# A nanobody against an Alteromonas phosphatase-domain protein: notes on the interface

The target is a tyrosine specific protein phosphatases domain-containing protein from Alteromonas, possibly one domain of a longer chain. The binder is a nanobody, a single antibody domain that usually meets its target through three loops, CDR1, CDR2 and CDR3.

Target sequence: MADDNGRFPWFSLYGGKICFGNRPDTASWAPLLSAKVSHIATVQTRDENAADIRHQCLTSGLKWMWVPFETTSISASIEEAFLHQYLREITTVLKDGAHLYLHCDSTLSRCSLLFYALCHYNRLPSDSAYCALHSINPQANALSRRELKWAASLGHAALKG

Starting binder sequence: EVQLQASGGGFVQPGGSLRLSCAASGAISRIFLMGWFRQAPGKEREFVSAIINGDGTTHYYADSVKGRFTISRDNSKNTVYLQMNSLRAEDTATYYCAWRGIPLWDLEEDYWGQGTQVTVSS

Computed backbone of the complex, before any changes:
Amino acid sequence: MADDNGRFPWFSLYGGKICFGNRPDTASWAPLLSAKVSHIATVQTRDENAADIRHQCLTSGLKWMWVPFETTSISASIEEAFLHQYLREITTVLKDGAHLYLHCDSTLSRCSLLFYALCHYNRLPSDSAYCALHSINPQANALSRRELKWAASLGHAALKG
Amino acid sequence: EVQLQASGGGFVQPGGSLRLSCAASGAISRIFLMGWFRQAPGKEREFVSAIINGDGTTHYYADSVKGRFTISRDNSKNTVYLQMNSLRAEDTATYYCAWRGIPLWDLEEDYWGQGTQVTVSS
């Protein structure tokens, strides 16, 4: 999600940068390329047409990551195992210097929770993680305390193994 | 192309046992989940059991089958088994094996076998 000047709310982590925003539309791709985005992570399901973003990434020379955030067809424990692996892989590409843009639907809830979990997985203190989340999504106050605690616990559990 | 062949279904009385097998062929390099799902007529497909190869190997079970079903794997990593004990009428379904890679790099990471029928009836 770019500001009025086309500027992305990057958060630096290791040698890379990460932010998140709305699903890219036709007007989004030029700003993403100008911002030197290297990876687009789709935090949406197959039924939400994640394949369209994959196709656009291939066309634009961007690397695509699929991080589906699903609860309905897999047990919560299995979903958490996948989410732990996603946190590890996202961390790996950031350590390699990736400029990573995450997107989900316009609520930004899934991206916000995934980002908050990522901060905790990478051992940011809670105050720092919370500030980082709000630097990217000023509307993060819409997330409940329970949701944020769940995301923090997810990040800590992925770190322990 | 990966192909999955599920087998071992059958007709059994309540309290009986069956062992399902899922054999994989083709190039299988990045498989994260190997599992079993089932679908009874008129119902949605539901999770039964899975082996997940993340940081270590973990075995998962739906609450409805815990203690009765055991998932296991051949050391070759090309075959997964589901031992089903103390079978009940509600276990009657078509059982599907599914293998899934880490989605991160490709949308087409799900592989499904043809179903094998399990019928538990007196």

Residues are numbered sequentially along each chain, not by an antibody scheme. Every structure and every outcome below is computed by a prediction model, and no experiment has confirmed any of it.

## The target surface

The patch of interest on the target mixes greasy and charged groups. Its helices offer Ala50, Ala51, Arg54, Ile78, Ala81, Phe82, Tyr86, Arg88 and Glu89. A strand contributes Trp64, Met65 and Trp66, and nearby loops add Arg46, Pro68, Thr71 and Thr72. The starting binder has no reliably predicted placement on it, so the first reference comes without dependable contacts.

## CDR loops around positions 32, 55 and 104

The first candidate carries D55L + L104D, one edit in CDR2 and one in CDR3. Neither old residue has a dependable contact. The pair is predicted to leave the binder's hold on the target looser than the reference does. The new residues have no trustworthy placement either, so the contacts don't explain the drop. The starting design remains the reference.

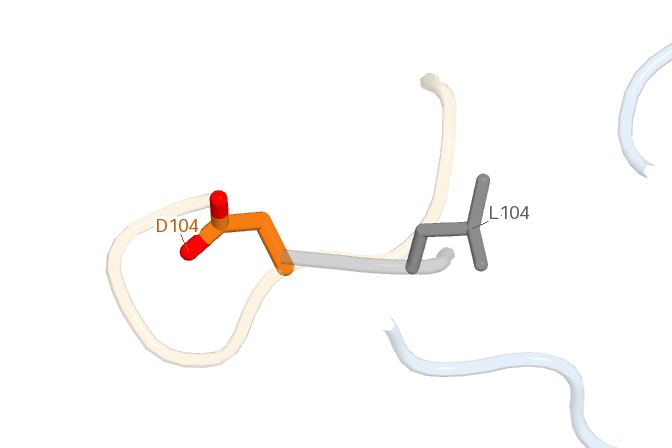
Close-up of L104D, with the old side chain gray, the new one orange and the target's residues blue; the old binder is laid onto the new pose, and no target residue is close enough to be drawn. The close-ups each come from a single predicted structure, whose polar contacts are dashed; a bond that most other predictions lack is treated as absent in the text.

The next candidate pairs F32Y in CDR1 with P103I in CDR3. One edit adds a hydroxyl to an aromatic ring; the other swaps a rigid proline for a flexible, greasy isoleucine. Of the reference and this variant, the better predicted binder is the reference, which stays in place. Contacts are undependable on both sides, so no cause can be assigned.

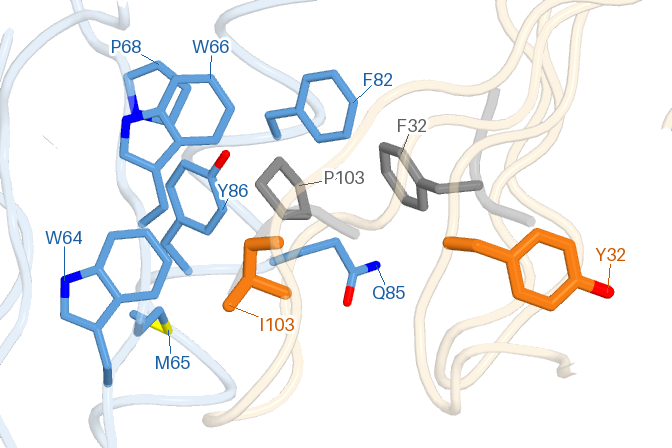
Close-up of P103I and F32Y, with target residues including Trp64, Met65, Trp66, Pro68, Phe82 and Tyr86.

F32Y returns, now with G54R, which puts a long positive side chain where CDR2 has a bare glycine. Neither old residue has an assigned contact. The binder with F32Y + G54R is a weaker predicted hit than the reference, which is kept. The model settles on no pose, though a new positive charge could sit poorly near an arginine such as the target's Arg88.

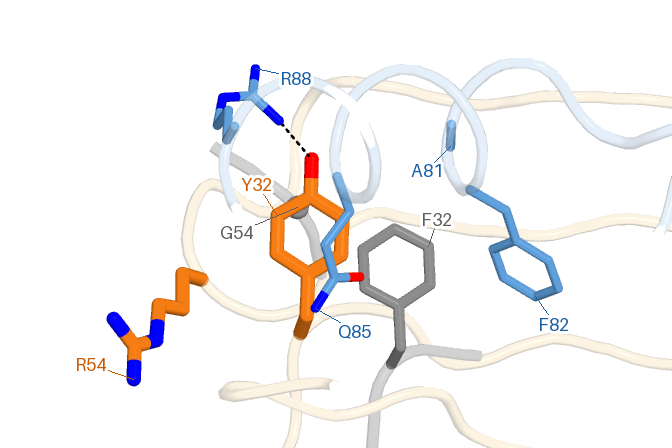
Close-up of F32Y and G54R, with target residues Ala81, Phe82, Gln85 and Arg88.

L33N + L104Y changes two leucines, one in CDR1 and one in CDR3, to a polar asparagine and a larger aromatic tyrosine. Their old contacts are unknown. With these edits, predicted binding gets worse, and the reference is unchanged. Still no firm pose emerges; lost greasy surface at position 33 is one possible reason.

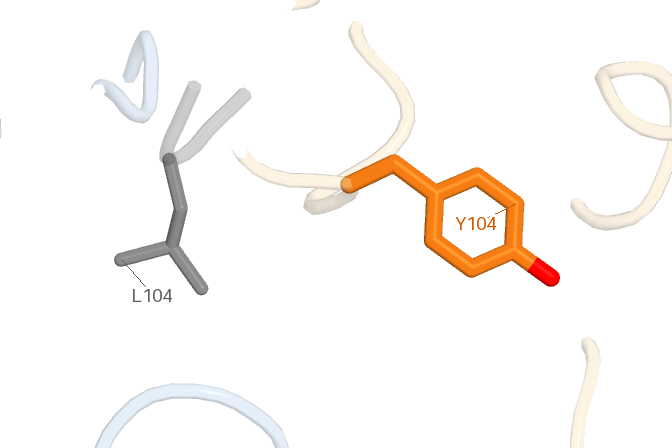
Close-up of L104Y, with the old binder laid onto the new pose; no target residue is close enough to be drawn.

A50L + L104D enlarges a small CDR2 alanine and again places an acid at position 104. No contact is established for either old residue. The predicted hold on the target is looser than the reference's, so neither edit is carried forward. The placement stays uncertain, and the pair cannot show which edit costs more.

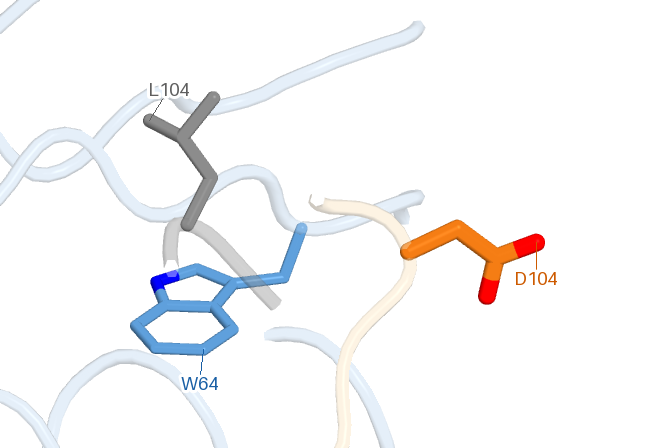
Close-up of L104D in the candidate with A50L, with the old binder laid onto the new pose and target residue Trp64 drawn.

## The far side of CDR3 and the CDR2 turn

D106P + L107Y alters two neighbors in CDR3: an acid becomes a rigid proline, and a leucine becomes a tyrosine. Neither starting residue has a settled partner on the target. Between the reference and this variant, the model expects the reference to bind better, and it stays. No contact can be trusted here, but proline restricts the backbone and may disturb the loop.

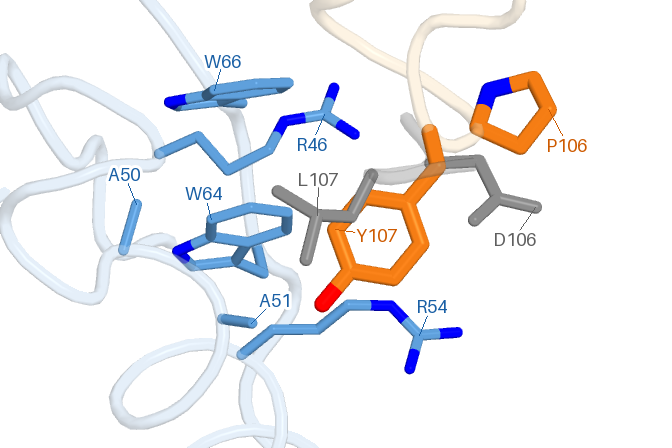
Close-up of L107Y and D106P, with target residues Arg46, Ala50, Ala51, Arg54, Trp64 and Trp66.

F32Y + D55T repeats the CDR1 edit and replaces a CDR2 acid with a small, uncharged threonine. The old side chains again lack reliable contacts. This candidate is a weaker predicted hit than the reference, which carries on unaltered. The new side chains are no better placed, so the reason stays open.

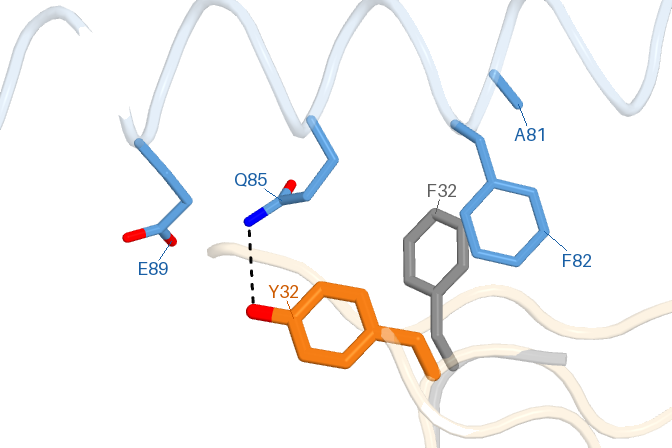
Close-up of F32Y in the candidate with D55T, with target residues Ala81, Phe82, Gln85 and Glu89.

I52W + R100F brings in two large aromatics, one for a CDR2 isoleucine and one for a CDR3 arginine. What the old pair touches is not resolved. Predicted binding gets worse, and the starting design is still the reference. No dependable contacts appear; the bulk of tryptophan may be hard to fit at position 52.

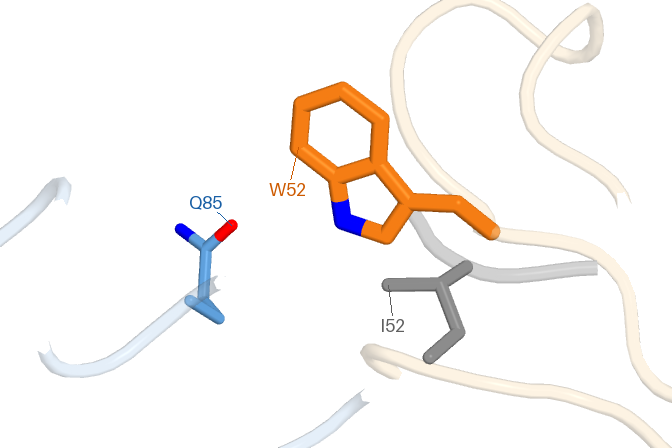
Close-up of I52W, with the old binder laid onto the new pose and target residue Gln85 drawn.

G54H + L107I adds an imidazole ring at the CDR2 turn and reshapes a CDR3 leucine into its branched isomer. Both positions start without assigned contacts. The pair is predicted to loosen the hold on the target relative to the reference, so both edits are dropped. The model offers no contacts to account for this.

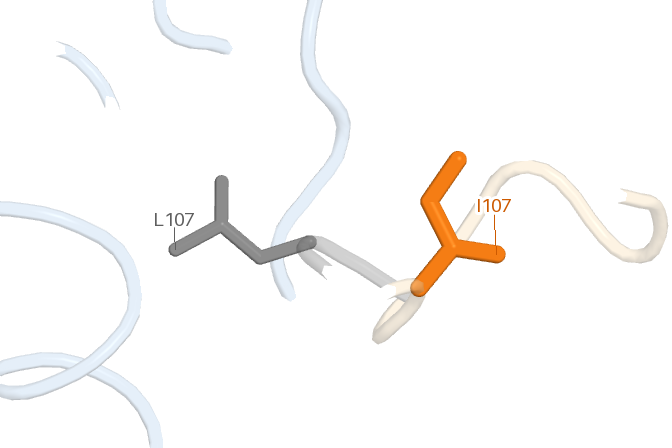
Close-up of L107I, with the old binder laid onto the new pose; no target residue is close enough to be drawn.

D55Q + E109Y removes two acids. A longer, neutral glutamine enters CDR2 and an aromatic tyrosine enters CDR3; neither old acid has a known contact. Of the reference and the variant, the better predicted binder is the variant, which becomes the new reference. The complex now has a confident pose: Gln55 rests against the target's Arg88 and Gly161, and Tyr109 against its Trp66. An aromatic residue plausibly suits Trp66, though the two edits are not separated.

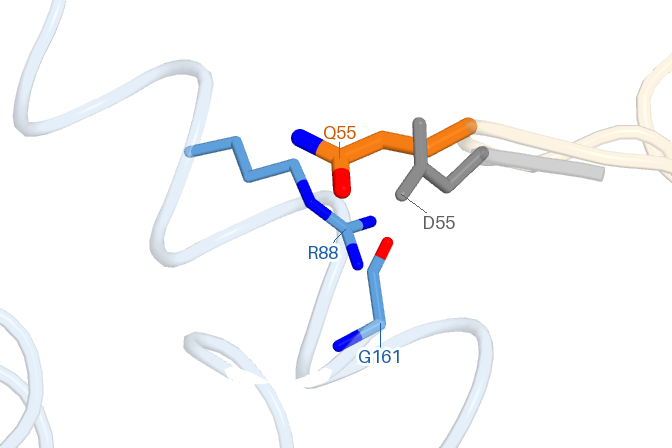
Close-up of D55Q, with target residues Arg88 and Gly161.

## CDR3 against the tryptophan strand

G56R + W105S starts from that design. Gly56 in CDR2 has no steady target contact, while Trp105 in CDR3 packs against the target's Met65. The candidate is a stronger predicted hit than the reference, and both edits are kept. Arg56 still finds no steady partner. Ser105 makes a backbone hydrogen bond to target Arg54, but Pro103 loses Phe82, and Leu104 loses Met65 and Tyr86. On balance, these contacts don't explain the gain.

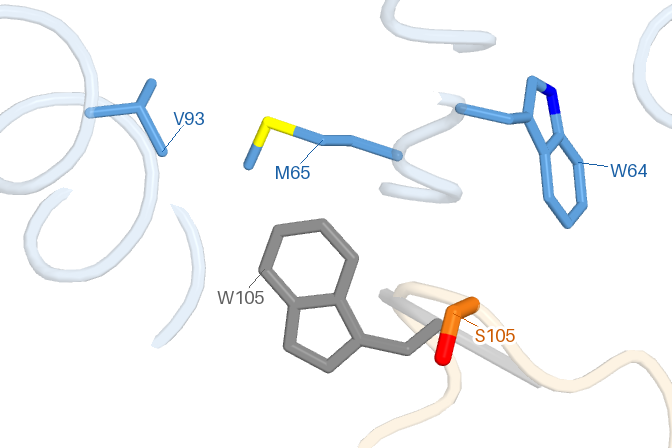
Close-up of W105S, with target residues Trp64, Met65 and Val93.

G101N + L107W comes next. Gly101 only grazes the target's Phe82. Leu107 packs against Ala51, Arg54, Trp64 and Trp66, and its backbone hydrogen-bonds to Arg46. Predicted binding gets better with these edits, and they join the reference. Asn101 still only grazes Phe82. Trp107 keeps all of Leu107's contacts and adds packing on Arg46 and Ala50, while Tyr109 also gains Arg46 and Ser105 loses its bond to Arg54. The larger aromatic surface at 107 is the likeliest contributor, but the pair is untested apart.

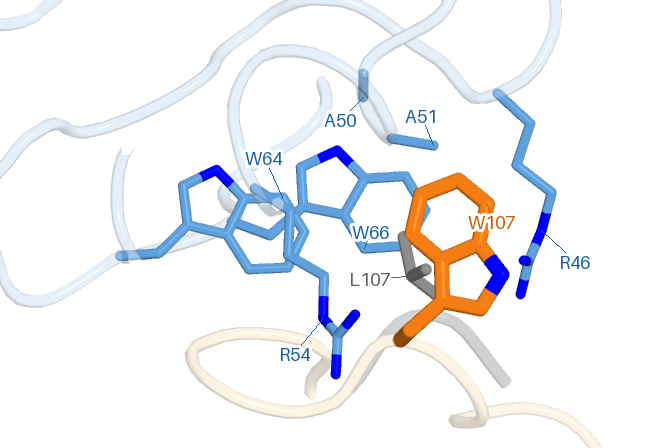
Close-up of L107W, with target residues Arg46, Ala50, Ala51, Arg54, Trp64 and Trp66.

## CDR1 and CDR3 around Phe82

I28T + R100Y touches CDR1 and CDR3. Ile28 has no steady target contact; Arg100 forms a salt bridge with the target's Glu70 and packs on its Phe82. The predicted hold is far looser than the reference's, and the reference stands. The confident pose is gone. Losing the charge pair with Glu70 is a tempting reason, but this candidate alone cannot separate it from I28T.

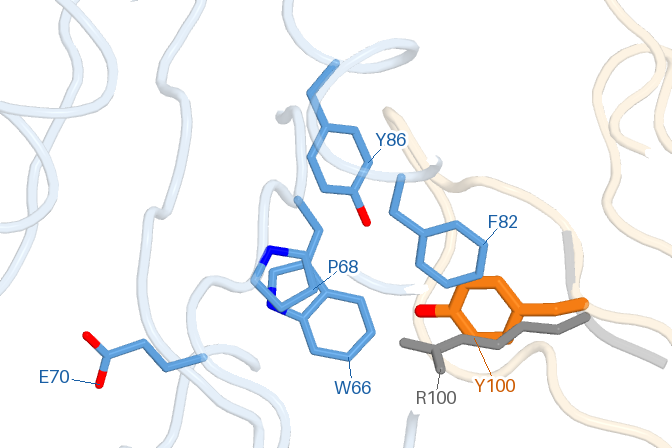
Close-up of R100Y in the candidate with I28T, with target residues Trp66, Pro68, Glu70, Phe82 and Tyr86.

F32P + Q55D changes CDR1 and CDR2. Phe32 packs against the target's Ala81, Phe82 and Gln85, and Gln55 against Arg88 and Gly161. Of the two, the reference is predicted to be by far the better binder, so it is retained. No reliable pose remains. Proline lacks the aromatic ring that met Phe82, which probably hurts, though the return to aspartate may contribute.

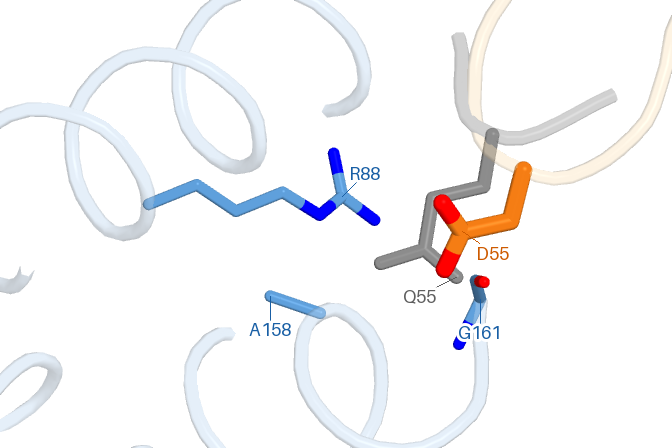
Close-up of Q55D, with target residues Arg88, Ala158 and Gly161.

R100Q + L104N makes two CDR3 residues polar and neutral. Arg100 has its Glu70 and Phe82 contacts; Leu104 packs on the target's Met65 and Glu89 and shares a backbone-to-backbone hydrogen bond with Trp66. This is a much weaker predicted hit than the reference, which is unchanged. The pose is lost. Asparagine offers less greasy surface than leucine, a plausible part of the cost.

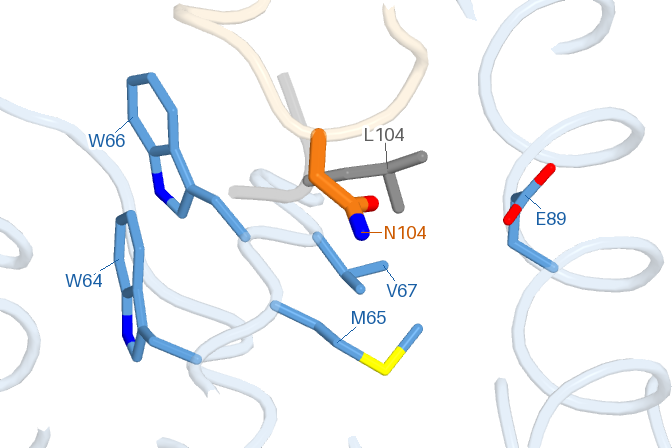
Close-up of L104N, with target residues Trp64, Met65, Trp66, Val67 and Glu89.

L33G + S105R strips a CDR1 side chain and enlarges a CDR3 one. Leu33 packs on the target's Ile78 and Phe82, whereas Ser105 just brushes Trp64. Predicted binding gets far worse, and neither edit is adopted. Again the placement collapses. Glycine cannot replace leucine's greasy contacts, and a bulky, charged arginine may add to the trouble.

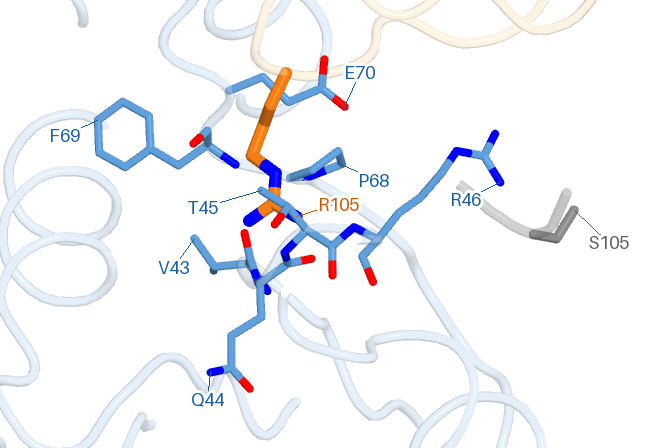
Close-up of S105R, with the variant laid onto the earlier design's pose and target residues including Arg46, Pro68, Phe69 and Glu70.

R100Y + D110E revisits position 100 and lengthens an acid at the end of CDR3. Arg100 still holds Glu70 and Phe82, and Asp110 lightly touches the target's Arg46. The pair is predicted to give a far tighter hold than the reference, and both edits are carried forward. Tyr100 packs on Thr72 and Phe82 in place of the salt bridge. Tyr109 gains packing on Thr71 and a side-chain hydrogen bond to its backbone, but gives up Arg46; Tyr60 loses Ser77, and Glu110 has no steady contact. The new tyrosine contacts may help, but the pair leaves the credit shared.

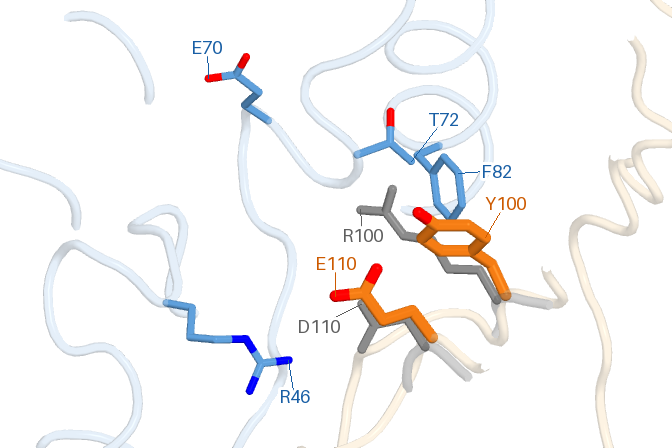
Close-up of R100Y and D110E, with target residues Arg46, Glu70, Thr72 and Phe82.

The overall best is this last candidate, which carries D55Q, G56R, R100Y, G101N, W105S, L107W, E109Y and D110E. It is predicted to bind far better than the starting design, in a confident pose.

Final binder sequence: EVQLQASGGGFVQPGGSLRLSCAASGAISRIFLMGWFRQAPGKEREFVSAIINGQRTTHYYADSVKGRFTISRDNSKNTVYLQMNSLRAEDTATYYCAWYNIPLSDWEYEYWGQGTQVTVSS

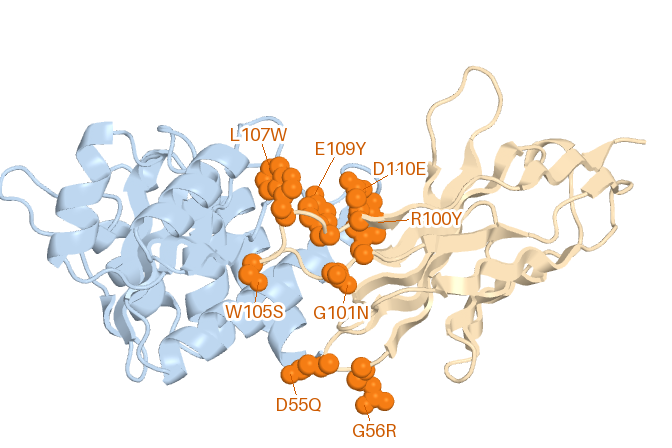
The whole final complex, with the target pale blue, the binder pale orange and the side chains that differ from the start shown as orange spheres.

## What this target wants from a binder

The predictions favor a greasy, largely aromatic binder surface. Around the target's Phe82, Phe32 and Leu33 in CDR1 work alongside Ile102 and Pro103 in CDR3. Every candidate that changes 32, 33 or 103 falls behind, always with a second edit present, so keeping these residues is the cautious choice. Ile52 and the framework residues Phe37 and Phe47 extend the greasy contact to Ile74, Ile78 and Ala81.

On the tryptophan strand, the predictions favor a large aromatic at 107, where tryptophan spans Arg46 to Trp66, and a tyrosine at 109, which reaches Trp66 and Thr71. Tyrosine at 107 fares poorly beside D106P, so the neighbor may matter. Leucine suits 104: aspartate, asparagine and tyrosine all appear there in weaker candidates. At 55, glutamine beside Arg88 and Gly161 looks better than aspartate, leucine or threonine, with the partner edits still a caveat.

Position 100 teaches the most about context. The same R100Y edit, made on the same reference, fails badly with I28T and gains greatly with D110E. Losing the Glu70 salt bridge therefore cannot by itself explain the failure, and tyrosine there is best judged together with its partners.

What to avoid, on these predictions, is trimming or polarizing the greasy residues at 33 and 104, replacing Phe32 with proline, or placing arginine at 105. Bulk at Gly54 also gains nothing in the pairs tried.